The target is RsbW, a serine/threonine-protein kinase from Eubacteriales. Its binding site is a mostly helical surface, with a hydrophobic patch bordered by loops and charged side chains.

Target sequence: MSEVIKMQFPAKREYIKAIRLAVSGIACNIDYNIDEIEDLKACVAEACILFLCRQASDGLEITLGCDDAIRVSVRGTGNMKMCEECTDCTGFSEEISRLMIESLSDDADFHEENGVLQEVTFSKKPMVQ

Starting minibinder, 63 residues: SNNMTKKEKVERLFELVMKEAERGFTPSQINDLKRLIREYLPEEKAKKIVAEVEKTLYPYLKD

Structure prediction before any mutation:
Amino acid sequence: MSEVIKMQFPAKREYIKAIRLAVSGIACNIDYNIDEIEDLKACVAEACILFLCRQASDGLEITLGCDDAIRVSVRGTGNMKMCEECTDCTGFSEEISRLMIESLSDDADFHEENGVLQEVTFSKKPMVQ
Amino acid sequence: SNNMTKKEKVERLFELVMKEAERGFTPSQINDLKRLIREYLPEEKAKKIVAEVEKTLYPYLKD
């Protein structure tokens, strides 16, 4: 039976390290190798960044669906502002972040409504079989 | 759906990151990029590209 873990953070760059660590700690209970865990950590970090730049949210909701693999969902919560004046992301532009997620994961989806990103989901299948 | 292979995505990522190097990237982001380069590009090409990434991006590191 799968389990669901839901986490809520303020939408601030300073919490991305904690979010990465939480994902790492949860993923350790599944049969991923070290590189796969690093990929999941990278994907969740990049997904969070998408809600800190041009689309600045008040909060971040991270949901992990856990069974023999992890599916991650990241959503902006609270007020969301579309703003060219928003503080630039840590290093990566939106295009780079999207490509990082698509490259590091097995399956990624960027759900948009009216040109506004609502949710990023991604998953990684354990390679060890 | 996306028509690019992972190798093509990694090559595009390299191009974009090098173009935007002065924006600054965290050590974690640079390490993640290096892992992708090593995984999806041929070994000799990957070594050259990783060296270029380090040379170009490390002067602009962010926390």

All structures and binding effects described here are predicted by computation, and none is measured in a laboratory.

The binder's first helix lays L13, L16 and V17 against the target stretch from E95 to M100. Its second helix sets L36 against target M100, S103 and L104. Each mutant is built from, and compared with, the best design so far, called the working design.

## Mutant 1

What follows from swapping L to M at position 13 and Q to H at position 29?

Prediction: The pair is predicted to be strongly deleterious and is dropped. In the working design, binder L13 rests on target I96, L99 and M100, while binder Q29 hydrogen-bonds to target E46 and touches F92. The mutant has no reliable modelled placement, and neither swap can be singled out.

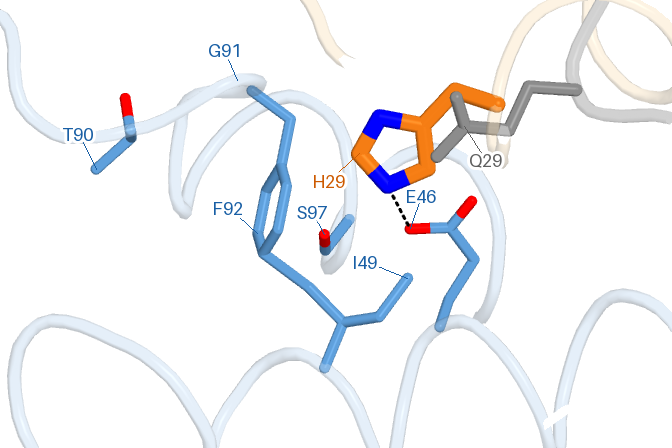
Q to H at position 29 near target E46, F92 and S97, with the old side chain gray, the new one orange and target residues blue. Only one of the repeated predictions is pictured each time, with dashes for its possible hydrogen bonds; a bond that most other predictions lack is treated as absent in the text.

## Mutant 2

What does L to V at position 16 do?

Prediction: Predicted affinity is much lower, so leucine stays. Binder L16 reaches target E95 and I96, whereas valine reaches only I96. Binder Q29 also loses its hydrogen bond to target E46, and binder L36 its contact with target M100. Valine is probably too short here, and it is less suited to a helix.

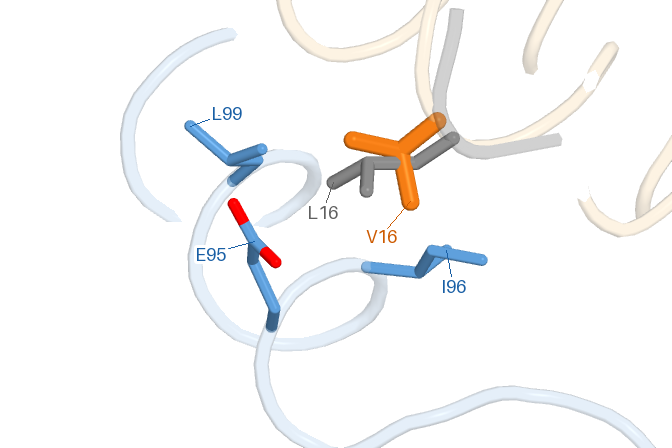
L to V at position 16, beside target E95, I96 and L99.

## Mutant 3

How does Q to R at position 29 fare?

Prediction: The predicted effect is negative, and glutamine is kept. On the second helix, arginine trades the hydrogen bond to target E46 for a salt bridge, touches target I49 and hydrogen-bonds to S97, but leaves F92. These apparent gains do not explain the result, though losing the aromatic contact may matter.

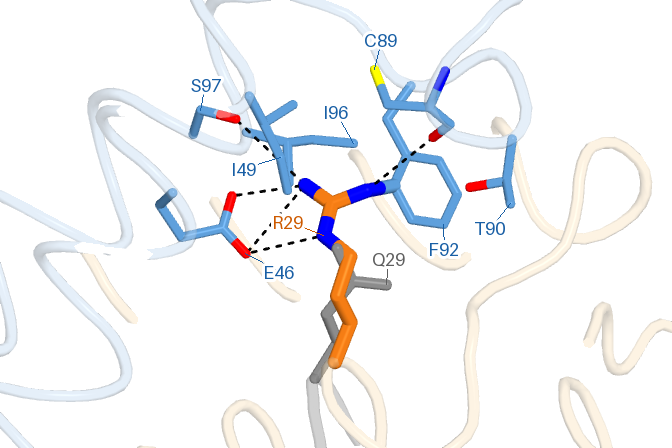
Q to R at position 29, with target E46, I49, F92 and S97.

## Mutant 4

What happens with K to L at position 6 and E to A at position 20?

Prediction: Predicted affinity is far lower, and both swaps are discarded. Binder K6 ordinarily hydrogen-bonds to the backbone of target S103 and S105, while binder E20 only grazes target S93 and I96. A leucine side chain cannot form such bonds, a possible cause, but the swaps are not separated and the mutant's position is uncertain.

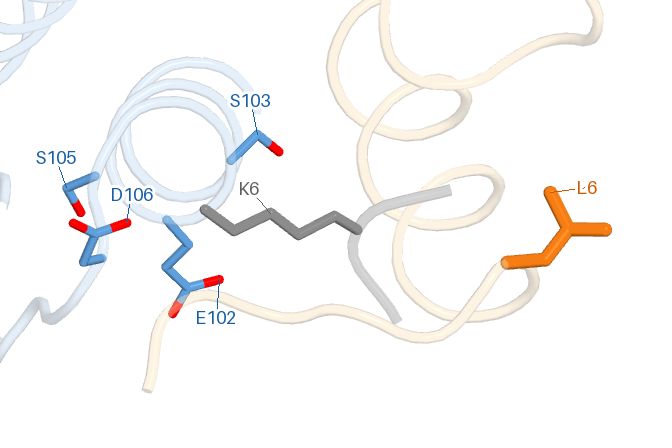
K to L at position 6, overlaid on the working design's pose near target S103 and S105.

## Mutant 5

What is the effect of K to Y at position 9 with G to N at position 24?

Prediction: The predicted effect is strongly negative, so neither is kept. Binder K9 lies against target L99 and E102, and binder G24, in a loop, brushes target G91. A bulky ring or the loss of a flexible glycine could interfere, but no dependable model of the complex emerges to say which.

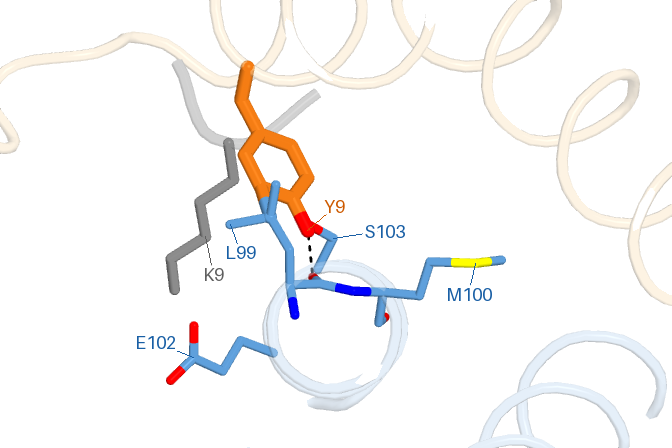
K to Y at position 9, near target L99, E102 and S103.

## Mutant 6

How does the binder respond to K to E at position 7?

Prediction: This swap is predicted to be deleterious and is set aside. Neither side chain holds a steady contact with the target. Nearby on the first helix, binder K9 shifts from target E102 to S103, among other rearrangements, but the contacts offer no clear explanation.

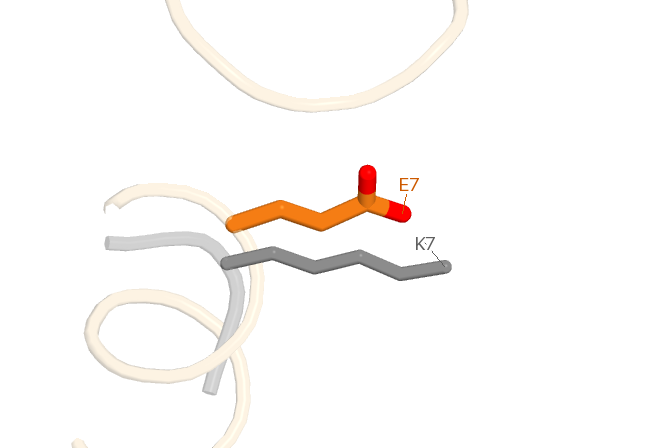
K to E at position 7, with no target residue close enough to draw.

## Mutant 7

What comes of N to R at position 2?

Prediction: The swap is predicted to be neutral, and the working design stands. Binder N2, in the opening loop, only skims target E102, and arginine finds no lasting partner. The position seems to contribute little.

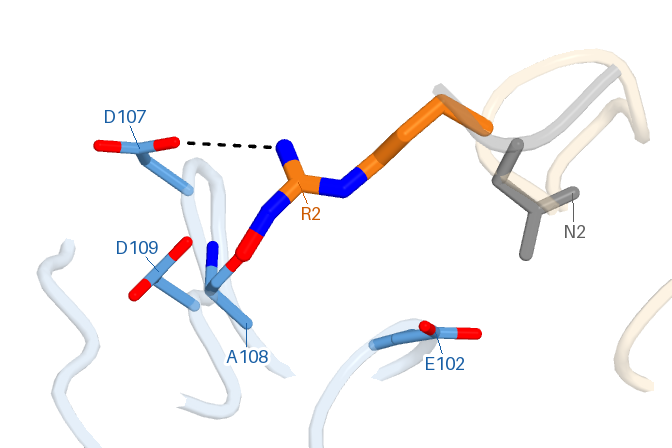
N to R at position 2, near target E102, D107 and D109.

## Mutant 8

What does E to P at position 20 do?

Prediction: Predicted affinity is much lower, and proline is rejected. Binder E20 makes only glancing contact with target S93 and I96, but it sits in the first helix. Proline lacks the backbone amide hydrogen that helices use, so distortion may be why the mutant cannot be placed reliably.

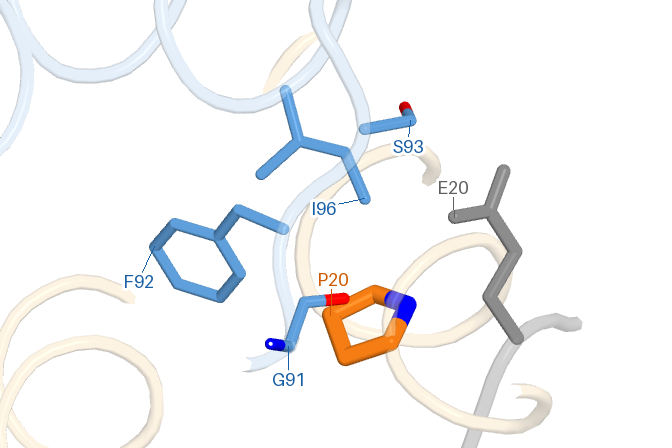
E to P at position 20, overlaid on the working design's pose near target S93 and I96.

## Mutant 9

How does L to K at position 16 fare?

Prediction: It is predicted to be strongly deleterious, so leucine remains. Lysine keeps the contacts with target E95 and I96 and adds a salt bridge to E95. That bridge probably fails to repay the cost of partly burying a charge beside the hydrophobic I96.

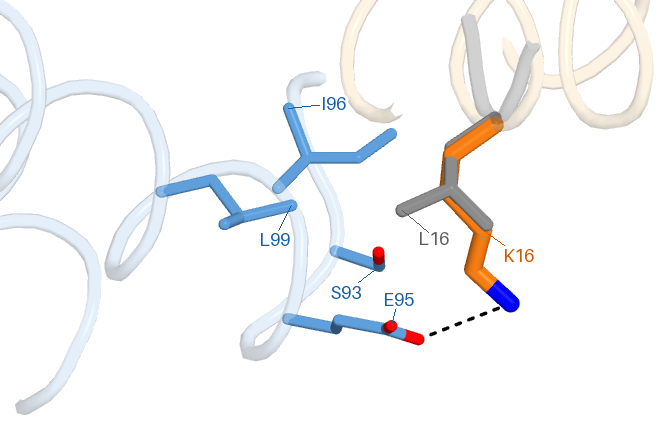
L to K at position 16, beside target E95, I96 and L99.

## Mutant 10

What follows from K to R at position 9 and E to D at position 20?

Prediction: The predicted effect is negative, and neither carries forward. Arginine retains target E102 but loses L99, while aspartate, like glutamate, hardly reaches target S93 and I96. Binder K6 also lets go of target S103. Both swaps preserve charge, which suggests that shape matters, though their shares are unknown.

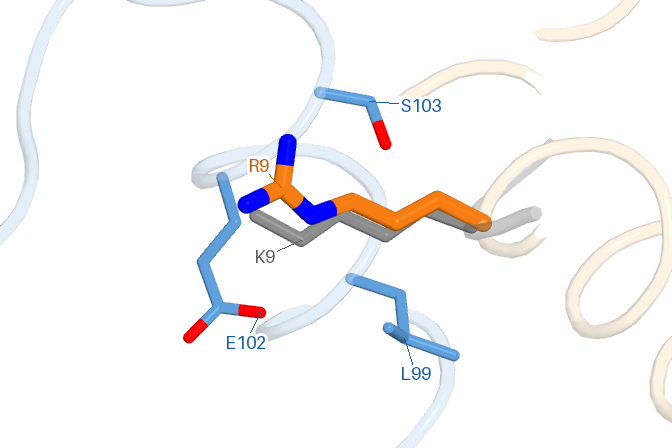
K to R at position 9, with target L99, E102 and S103.

## Mutant 11

What happens with R to K at position 35 and L to Y at position 36?

Prediction: Predicted affinity is far lower, and the pair is dropped. Before the swaps, binder R35 touches target E38 and forms a salt bridge with target D39, while binder L36 nestles against target M100, S103 and L104. Tyrosine may crowd that patch, or lysine may reach less well; the mutant's placement is too uncertain to tell.

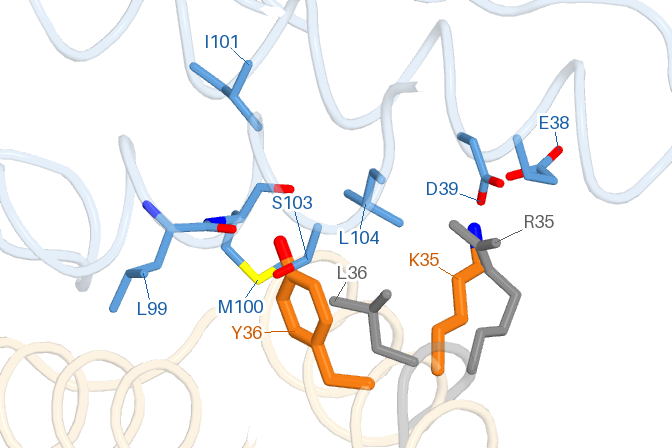
R to K at position 35 and L to Y at position 36, overlaid on the working design's pose near target E38, D39, M100 and L104.

## Mutant 12

What about K to R at position 9 with E to R at position 20?

Prediction: Together they are predicted to be strongly deleterious and are discarded. Binder K9's contacts with target L99 and E102, and binder E20's faint ones, have no trustworthy counterpart in this model. Mutant 10 shares the first swap, so arginine appears less suitable than aspartate at position 20 in this pairing.

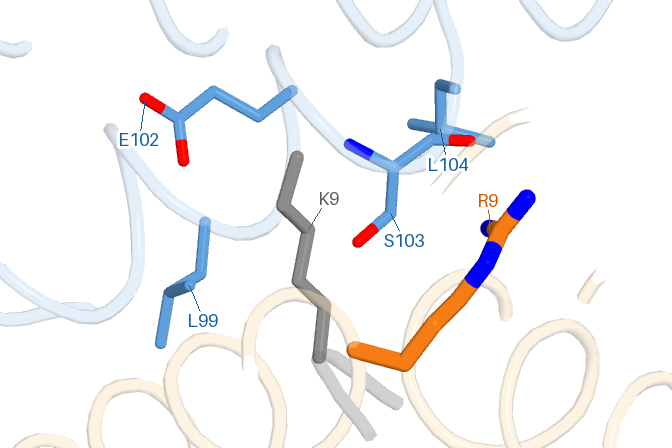
K to R at position 9, overlaid on the working design's pose near target L99 and E102.

## Mutant 13

What is the effect of L to R at position 13 and R to K at position 23?

Prediction: The predicted effect is strongly negative, and neither is retained. Binder L13 occupies the patch of target I96, L99 and M100, while binder R23 hydrogen-bonds to the backbone of target F92. A charge in that hydrophobic patch is a plausible problem, but the swaps come together and yield no credible bound arrangement.

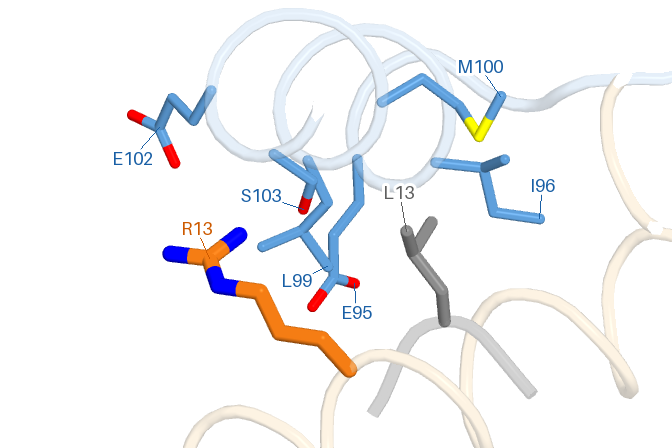
L to R at position 13, overlaid on the working design's pose near target I96, L99 and M100.

## Mutant 14

How does L to F at position 36 fare?

Prediction: Predicted affinity is lower, so leucine stays. Phenylalanine touches the same target residues, M100, S103 and L104, but hydrogen bonds from binder K6 to target S105 and from binder Q29 to target E46 disappear. The larger ring may nudge the binder out of position.

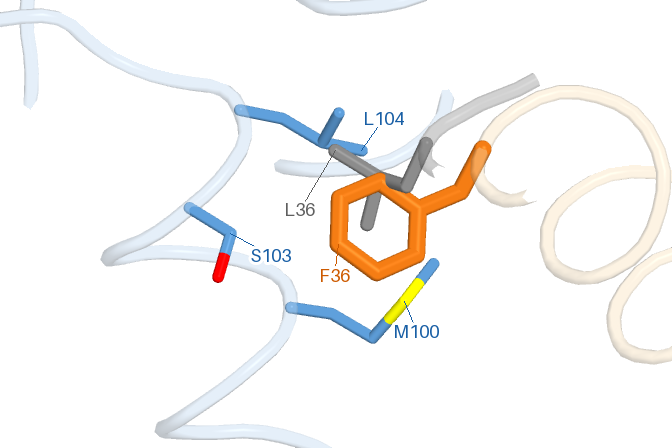
L to F at position 36, against target M100, S103 and L104.

## Mutant 15

What does E to K at position 39 do?

Prediction: The swap is predicted to be beneficial, and this mutant becomes the working design. Binder E39, on the second helix, sits near the like-charged target D39. Lysine instead forms salt bridges with target D35 and D39, and binder R35 gains one with target D35. Replacing repulsion with attraction probably outweighs the new lysine's closeness to target K124.

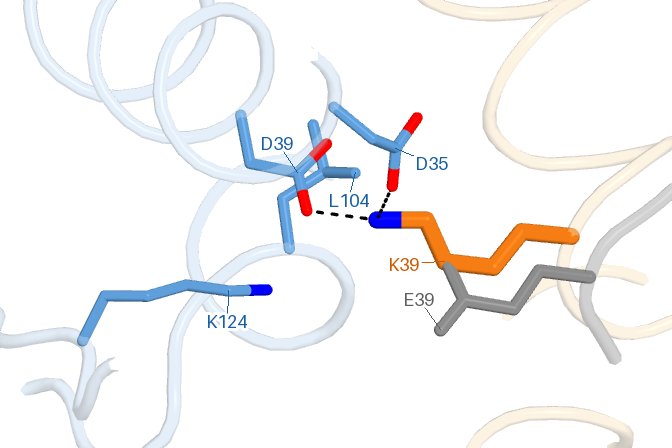
E to K at position 39, with target D35, D39 and K124.

## Mutant 16

What comes of E to Q at position 20?

Prediction: Predicted affinity is essentially unchanged, and the swap is not adopted here. In the current working design, binder E20 hydrogen-bonds to target S93. Glutamine does the same, so the charge seems dispensable.

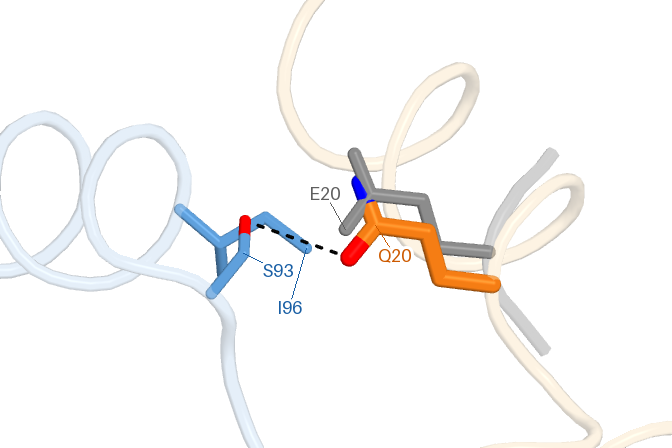
E to Q at position 20, beside target S93 and I96.

## Mutant 17

How does the binder respond to R to N at position 23?

Prediction: This swap is predicted to be neutral, and arginine stays. At the end of the first helix, binder R23 hydrogen-bonds to the backbone of target G91 and touches S93. Asparagine merely rests against G91, suggesting that the lost bond is worth little.

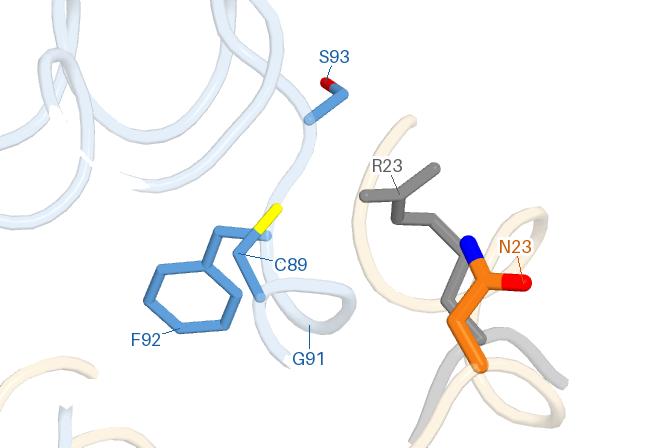
R to N at position 23, near target G91, F92 and S93.

## Mutant 18

What is the effect of S to E at position 28?

Prediction: The predicted effect is negligible, leaving the working design unchanged. Binder S28, on the second helix, has no steady partner, whereas glutamate forms a salt bridge with target K17 and leans on target R20. Water may compete with the bridge, or a new approach of binder K62 to the like-charged target R13 may offset it.

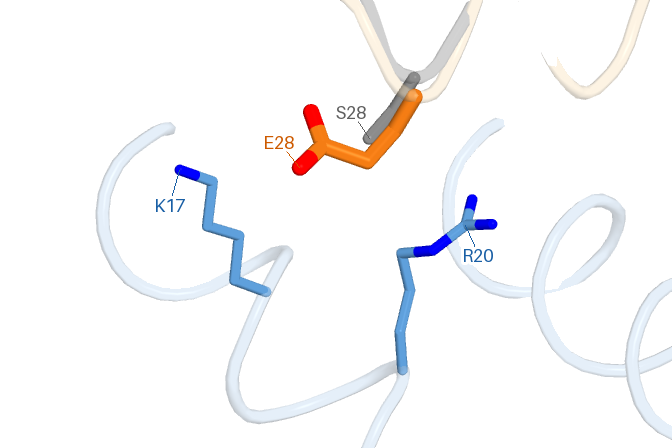
S to E at position 28, with target K17 and R20.

## Mutant 19

What follows from E to Q at position 20 and D to A at position 32?

Prediction: Predicted affinity is higher, and both swaps join the working design. Binder Q20 only brushes the target around S93, where glutamate makes a hydrogen bond. On the second helix, binder D32 forms a salt bridge with target R20 and touches A42, but lies near the like-charged target E46. Alanine gives these up and meets target L104, while binder S28 now hydrogen-bonds to target R20. Since the glutamine swap alone is neutral, alanine probably supplies the gain by easing repulsion and adding hydrophobic contact, although it is not tried alone.

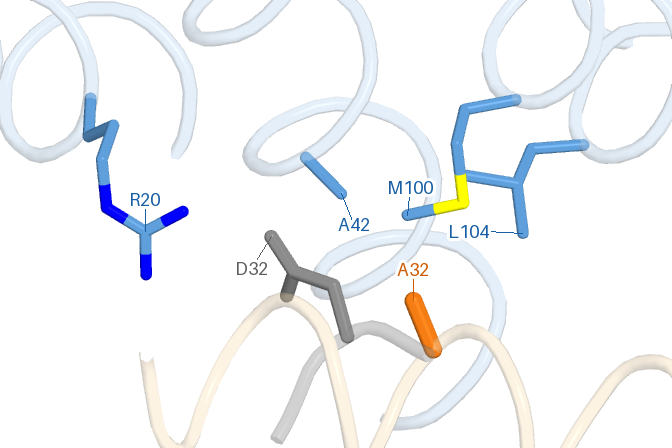
D to A at position 32, with target R20, A42, M100 and L104.

## The resulting design

Mutant 19 is the best overall, with much higher predicted affinity than the start and a confidently modelled interface. It carries E to Q at position 20, D to A at position 32 and E to K at position 39.

Final sequence: SNNMTKKEKVERLFELVMKQAERGFTPSQINALKRLIRKYLPEEKAKKIVAEVEKTLYPYLKD

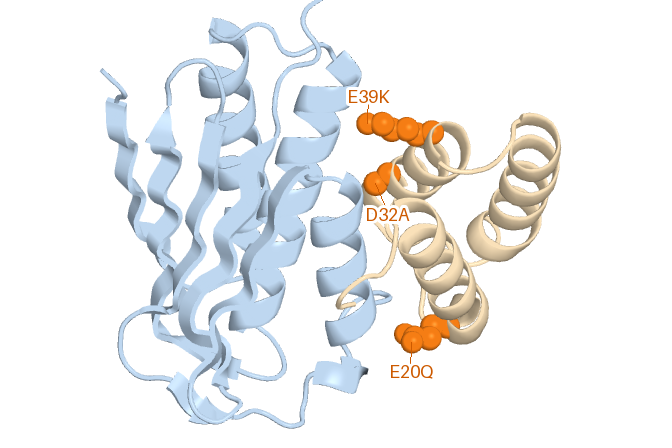
The whole final complex, with the target pale blue, the binder pale orange and the side chains that differ from the start as orange spheres.

The predictions favor an aliphatic core, with binder L13, L16 and V17 over the patch of target I96, L99 and M100, and binder L36 against target S103 and L104. Leucine is preferred to valine or lysine at position 16, and to phenylalanine at 36. Around this core, the favored design keeps binder K6 for bonds to the target backbone, K9 along target L99, R12 beside target E95 and Q29 beside target E46, though of these only Q29 is tested alone.

Facing the target's acidic D35, E38, D39 and E46, the predictions favor a second helix with fewer acids: small, nonpolar alanine at binder position 32 and positive side chains at 35 and 39. Binder K39's salt bridges are absent from the final model, so removing repulsion may matter more than any particular pairing. Binder positions 2, 20, 23 and 28 each tolerate a polar replacement. The predictions disfavor proline in the first helix, charge or extra bulk in the core, and salt bridges gained at the expense of hydrophobic fit.